Biochemist: The target is the transcription antitermination protein RfaH from Pseudoalteromonas, with this sequence: MINQRQWFVVYTKANCEKKLAEQVNKLQSGCEAFLPAIEKTKQWSDRVKVVTTPLFKSYVFVYIDGNEFQQLKRFAGFVSYIKFNNAPAVISPKEIEKIKRCVLHGHIVDVLTKRLVKGAAVEIISGSLKGYQGTLVERRSQKLVAVEVEGLEQSMVLTLPIELLKPVTEG

The starting design is an 81-residue minibinder: ARRELEELRRRRERERRAFARAGLLSPEGREILGDLEGALEQALRSPSAQTVATARAFFRGSMGAVREAAERRRRERRRRQ

What does the site look like?

Structural biologist: On the target, Gln6 and Phe8 lie in a strand, beside a helical stretch carrying Gly66, Asn67, Phe69, Gln70, Lys73 and Arg74. Loops contribute Gln4, Arg5, Asp65, Lys83 and Asn86 through Pro88. All structures and binding effects here are computed predictions, not laboratory measurements. Each round is compared with the parent sequence, meaning the best design so far.

Biochemist: Does the Asp35Leu variant lose affinity for the target?

Structural biologist: Yes, predicted affinity is lost, so Asp35 stays in the binder's second helix. Neither this variant nor the starting design can be placed reliably on the target, so contacts cannot explain the difference.

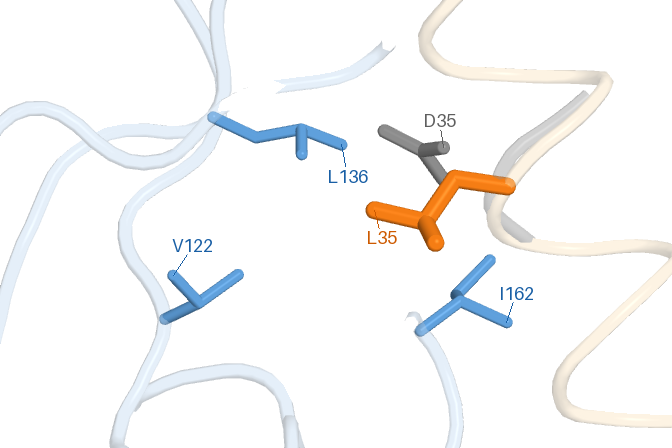
Asp35Leu, with the old binder overlaid on the new pose, showing the old side chain in gray, the new in orange, and target Val122, Leu136 and Ile162 in blue. Throughout, dashed lines are the polar contacts of just the one model drawn; some don't hold up in repeat predictions, and the text doesn't count them.

Biochemist: Summarise the binding consequence of Ala39Tyr.

Structural biologist: Enhanced binding is predicted. The binder now takes a well-defined position, with Tyr39 of its second helix hydrogen bonding to target Gln6 and resting against Gln6, Phe8 and Val90. An aromatic ring with a hydroxyl probably suits this partly polar, partly hydrophobic patch better than alanine's methyl group. Tyr39 is carried forward.

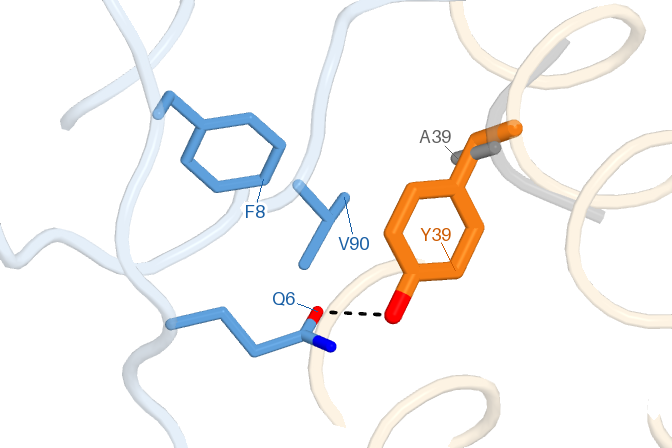
Ala39Tyr beside target Gln6, Phe8 and Val90.

Biochemist: Does Ile32Tyr with Phe58Lys bind less well than the parent sequence?

Structural biologist: Yes, far less well in the prediction, which no longer gives a dependable arrangement. Binder Ile32 lies against target Gln70, while Phe58, on the third helix, sits against target Phe8, Gly66 and Phe69. A charged lysine seems ill suited to that nonpolar surface, but either mutation could be responsible.

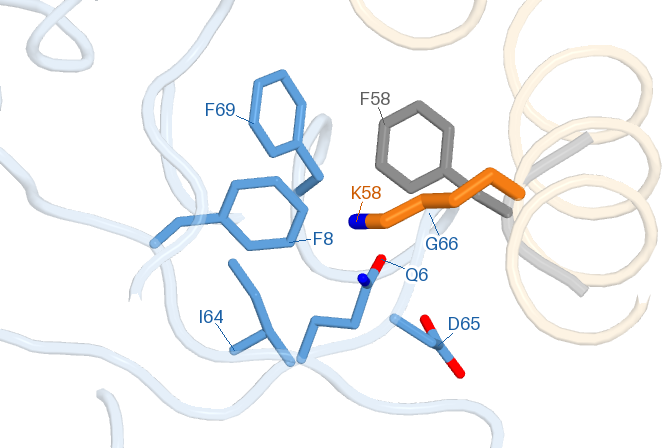
Phe58Lys overlaid on the earlier pose, with target Gln6, Phe8, Ile64, Asp65, Gly66 and Phe69.

Biochemist: What does Ala65Val do to the strength of the complex?

Structural biologist: It greatly weakens the modelled complex, leaving the binder's placement uncertain. Ala65, on the third helix, nestles against target Gln70. Valine is bulkier and less comfortable in a helix, so I infer that this close approach needs a small residue.

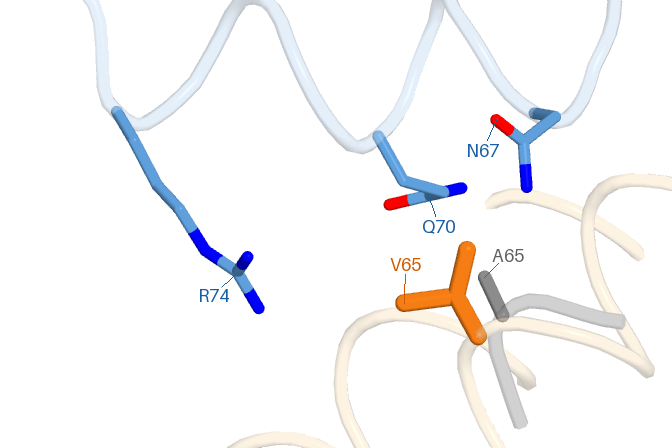
Ala65Val near target Asn67, Gln70 and Arg74.

Biochemist: Choose one label for Phe58Leu with Arg72Gln: beneficial, detrimental, or neutral.

Structural biologist: Strongly detrimental to predicted binding, with no trustworthy pose. Binder Arg72, on the third helix, is near target Arg74, so glutamine might ease repulsion. Leucine, however, may cover target Phe8, Gly66 and Phe69 less fully than phenylalanine. This round cannot separate the two effects.

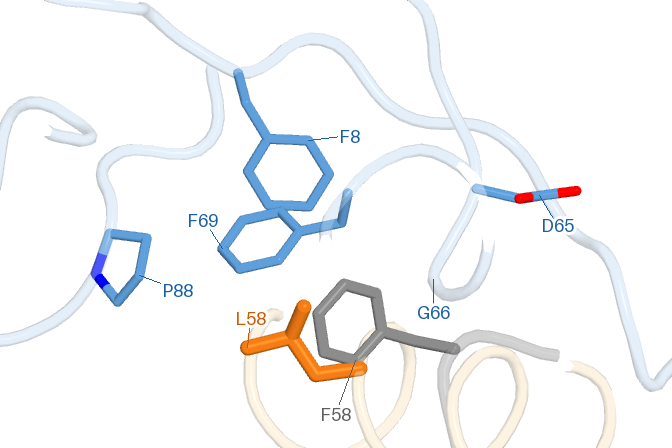
Phe58Leu with target Phe8, Asp65, Gly66, Phe69 and Pro88.

Biochemist: Does the Asp35Gln variant lose affinity?

Structural biologist: Yes, a large loss is predicted, and the docking becomes unclear. In the parent sequence, Asp35 touches target Phe69 and forms a salt bridge with target Lys73. Glutamine is polar but uncharged, which suggests that the negative charge matters.

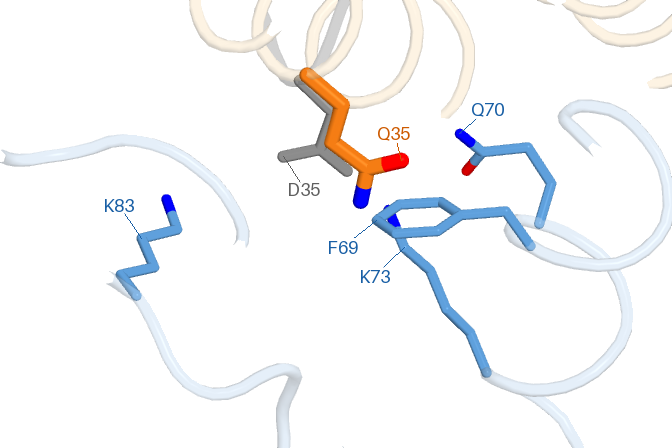
Asp35Gln overlaid on the earlier pose, with target Phe69, Gln70, Lys73 and Lys83.

Biochemist: Sum up the effect of Gly61Val on binding.

Structural biologist: Sharply reduced binding is expected, without a settled pose. Gly61, on the binder's third helix, only grazes target Gly66 and Asn67. Its lack of a side chain may let the backbones approach closely, leaving no room for valine.

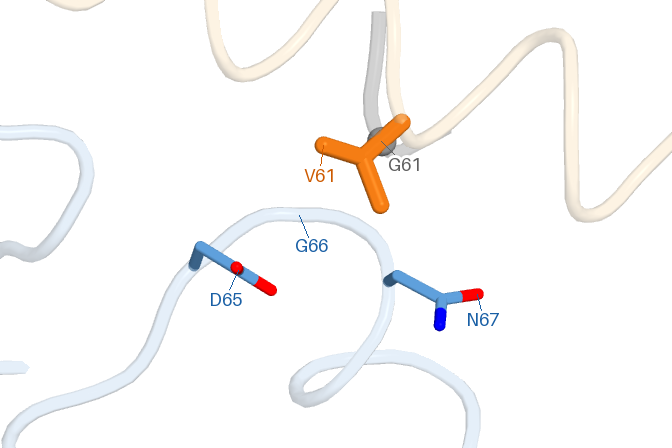
Gly61Val overlaid on the earlier pose, with target Asp65, Gly66 and Asn67.

Biochemist: Does Asp35Leu with Arg45Glu bind less well than the parent sequence?

Structural biologist: Yes, predicted binding is much poorer, and no reliable interface emerges. Leucine cannot form the salt bridge to target Lys73. Binder Arg45, on the second helix, leans on target Asn85 and hydrogen bonds to its backbone, a role that the shorter, negative glutamate is unlikely to fill. Both changes may contribute.

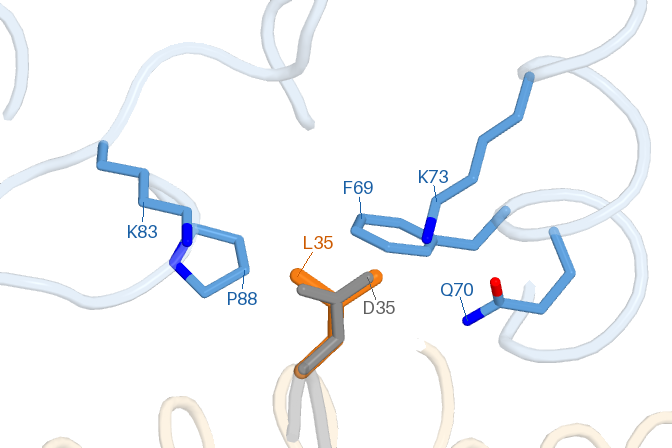
Asp35Leu overlaid on the earlier pose, with target Phe69, Gln70, Lys73, Lys83 and Pro88.

Biochemist: What do Gln42Arg and Phe58Ile together do to the complex?

Structural biologist: They are predicted to weaken it severely, leaving its geometry in doubt. Binder Gln42, on the second helix, contacts target Ala87, and arginine adds length and charge there. Branched isoleucine may fit target Phe8 and Phe69 less well than a flat ring does. Neither mutation can be blamed alone.

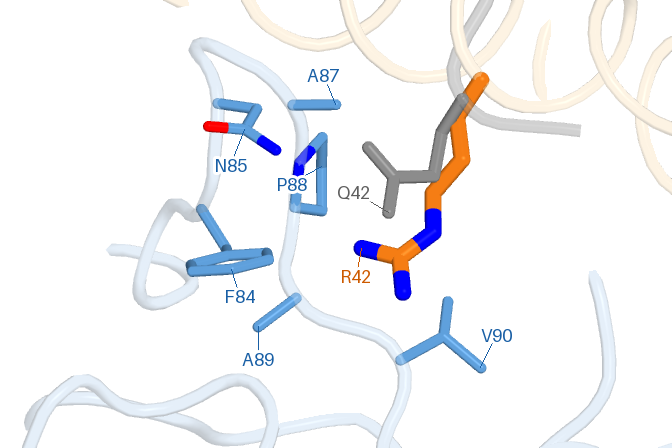
Gln42Arg with target Phe84, Asn85, Ala87, Pro88, Ala89 and Val90.

Biochemist: Is Thr54Gln beneficial, detrimental, or neutral?

Structural biologist: Highly beneficial in the prediction. Thr54, on the third helix, simply rests against target Gln6. Glutamine keeps that contact, reaches target Gln4, and hydrogen bonds to Gln6 and the backbone of Arg5. Its extra length probably brings the amide within reach of these partners.

Elsewhere, binder Gln50 gains a hydrogen bond to the backbone of target Asn3, binder Ala53 meets target Ile2, and binder Asp35 trades target Phe69 for Pro88. Binder Glu31 loses its salt bridge with target Lys73, and binder Ile32 leaves target Gln70. Gln54 joins Tyr39 in the parent sequence.

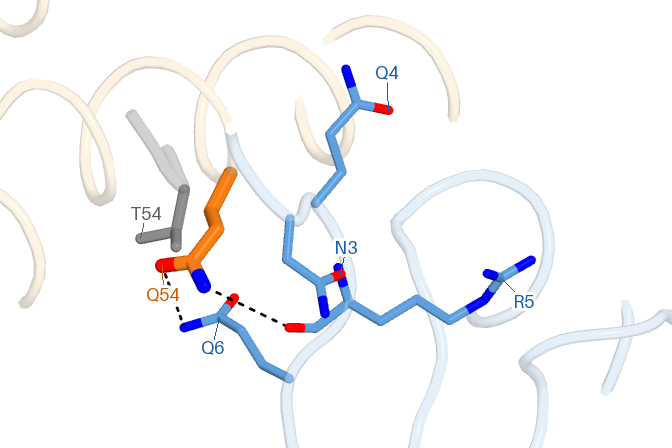
Thr54Gln beside target Asn3, Gln4, Arg5 and Gln6.

Biochemist: How does Ile32Ala with Ala57Asn compare with the parent sequence in affinity?

Structural biologist: It is predicted to outperform it. On the third helix, Ala57 touches target Gln4, whereas Asn57 lies against target Asp65, hydrogen bonds to it, and makes a backbone-to-backbone hydrogen bond with target Asn67. On the second helix, Ile32 only brushes target Gln70 and Lys73, whereas Ala32 settles against Gln70.

Binder Glu31 regains its salt bridge, and binder Asp35 returns from target Pro88 to Phe69 and hydrogen bonds to Gln70, while binder Ala53 leaves target Ile2. A closer fit and new polar bonds may both help, though their shares are unknown. Both mutations are kept.

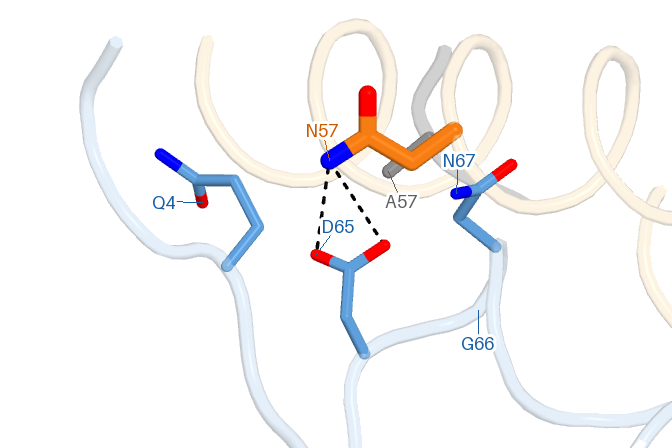
Ala57Asn with target Gln4, Asp65, Gly66 and Asn67.

Biochemist: Does the Arg60His variant lose affinity?

Structural biologist: No, predicted affinity is about the same. Arg60, on the third helix, hardly reaches target Asn67, and histidine makes no consistent contact, so this side chain appears peripheral. The parent sequence keeps arginine.

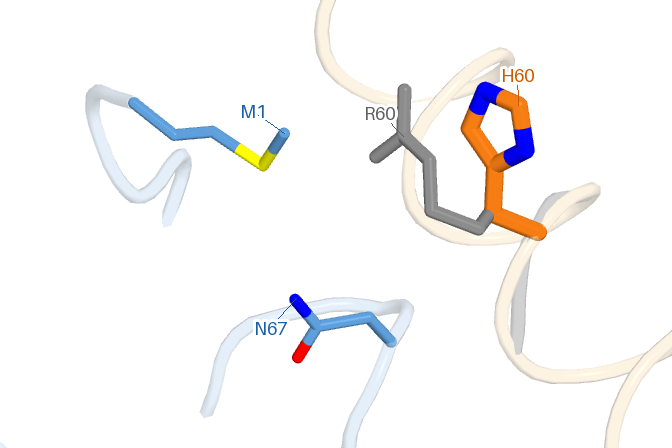
Arg60His with target Met1 and Asn67.

Biochemist: Summarise the binding consequence of Gly38Val.

Structural biologist: Greatly reduced binding is predicted. Gly38, on the second helix, skims target Asn86, Ala87 and Pro88, whereas valine presses on Ala87. Binder Asp35 loses its hydrogen bond to target Gln70, and binder Asn57 loses those to target Asp65 and Asn67. Asn57 instead touches target Gln4 and bonds to the backbone of Gly66, while binder Ala53 meets target Ile2. The added bulk seems to push the binder into a less favorable fit, so glycine stays.

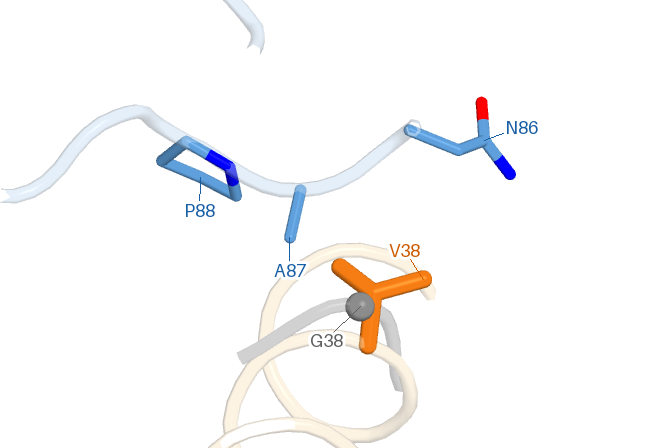
Gly38Val beside target Asn86, Ala87 and Pro88.

Biochemist: Does Phe58His bind less well than the parent sequence?

Structural biologist: Yes, far less well by prediction, with no clear binding mode. Here position 58 changes alone, so the loss belongs to it. Histidine is aromatic but smaller and more polar. Target Phe8, Gly66 and Phe69 apparently prefer a large nonpolar ring, consistent with the rounds involving lysine, leucine and isoleucine.

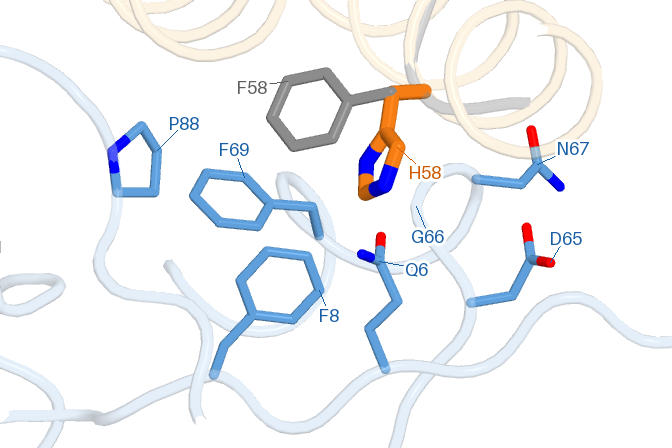
Phe58His overlaid on the earlier pose, with target Gln6, Phe8, Asp65, Gly66, Asn67, Phe69 and Pro88.

Biochemist: What does Asp35Glu do to the strength of the complex?

Structural biologist: Nothing notable is predicted. Glutamate preserves the contact with target Phe69, the hydrogen bond to Gln70 and the salt bridge with Lys73. It gives up aspartate's bridge to target Lys83 and touches Pro88. Given the earlier glutamine and leucine results, charge seems more important than length. Asp35 remains.

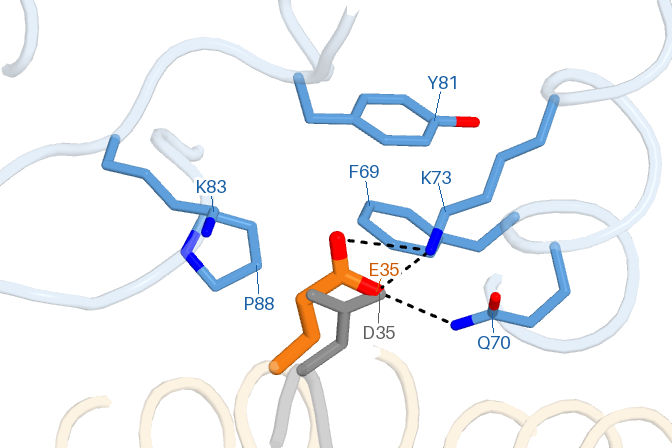
Asp35Glu with target Phe69, Gln70, Lys73, Tyr81, Lys83 and Pro88.

Biochemist: Choose one label for Arg60Ser: beneficial, detrimental, or neutral.

Structural biologist: Neutral, as modelled. Serine finds no lasting contact to replace arginine's glancing one with target Asn67, and the backbone of binder Gly61 loses its hydrogen bond to Asn67 at no evident cost. Position 60 again looks tolerant, and the parent sequence is unchanged.

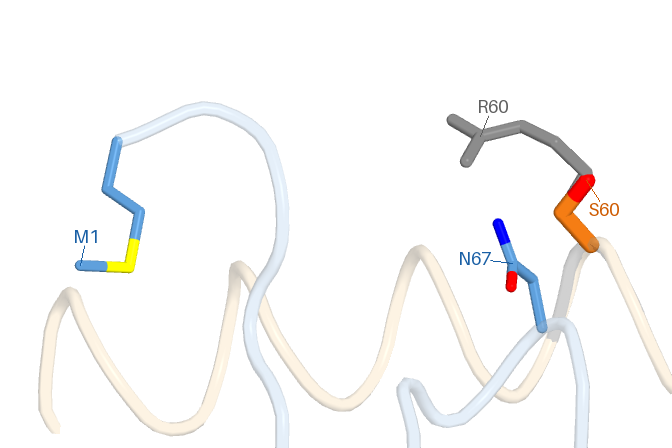
Arg60Ser with target Met1 and Asn67.

Biochemist: Which design is best overall?

Structural biologist: The one carrying Ile32Ala, Ala39Tyr, Thr54Gln and Ala57Asn. It has a confidently modelled interface and is predicted to bind far better than the start: ARRELEELRRRRERERRAFARAGLLSPEGREALGDLEGYLEQALRSPSAQTVAQARNFFRGSMGAVREAAERRRRERRRRQ

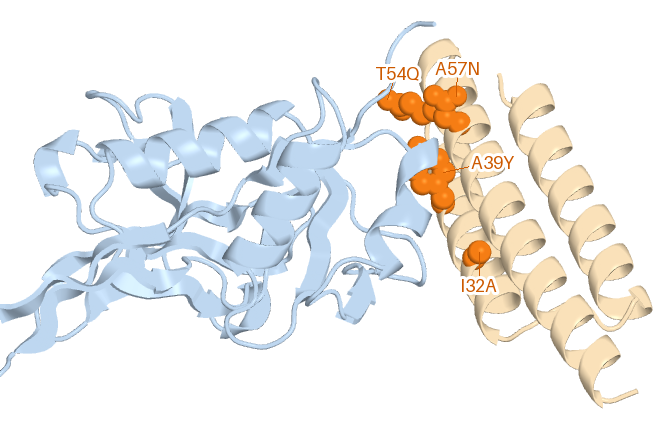
The whole final complex, with the target pale blue, the binder pale orange, and side chains that differ from the start as orange spheres.

Biochemist: What does this target want from a binder?

Structural biologist: The predictions favor an aromatic core, with binder Phe58 against target Phe8, Gly66 and Phe69, and binder Tyr39 against target Gln6 and Phe8. Around it, they favor an acidic residue at binder position 35, facing target Lys73, and a glutamine at 54 that hydrogen bonds to target Gln6. Binder Ala32 and Asn57, facing target Gln70 and Asp65, are favored as a pair. Binder Glu31 and Glu68 form modelled salt bridges with target Lys73 and Arg74, though no round tests them.

Binder position 60 tolerates histidine or serine, but the predictions favor keeping Gly38, Gly61 and Ala65 small. They argue against valine at those close approaches, against removing the charge at 35, and against replacing the phenylalanine at 58.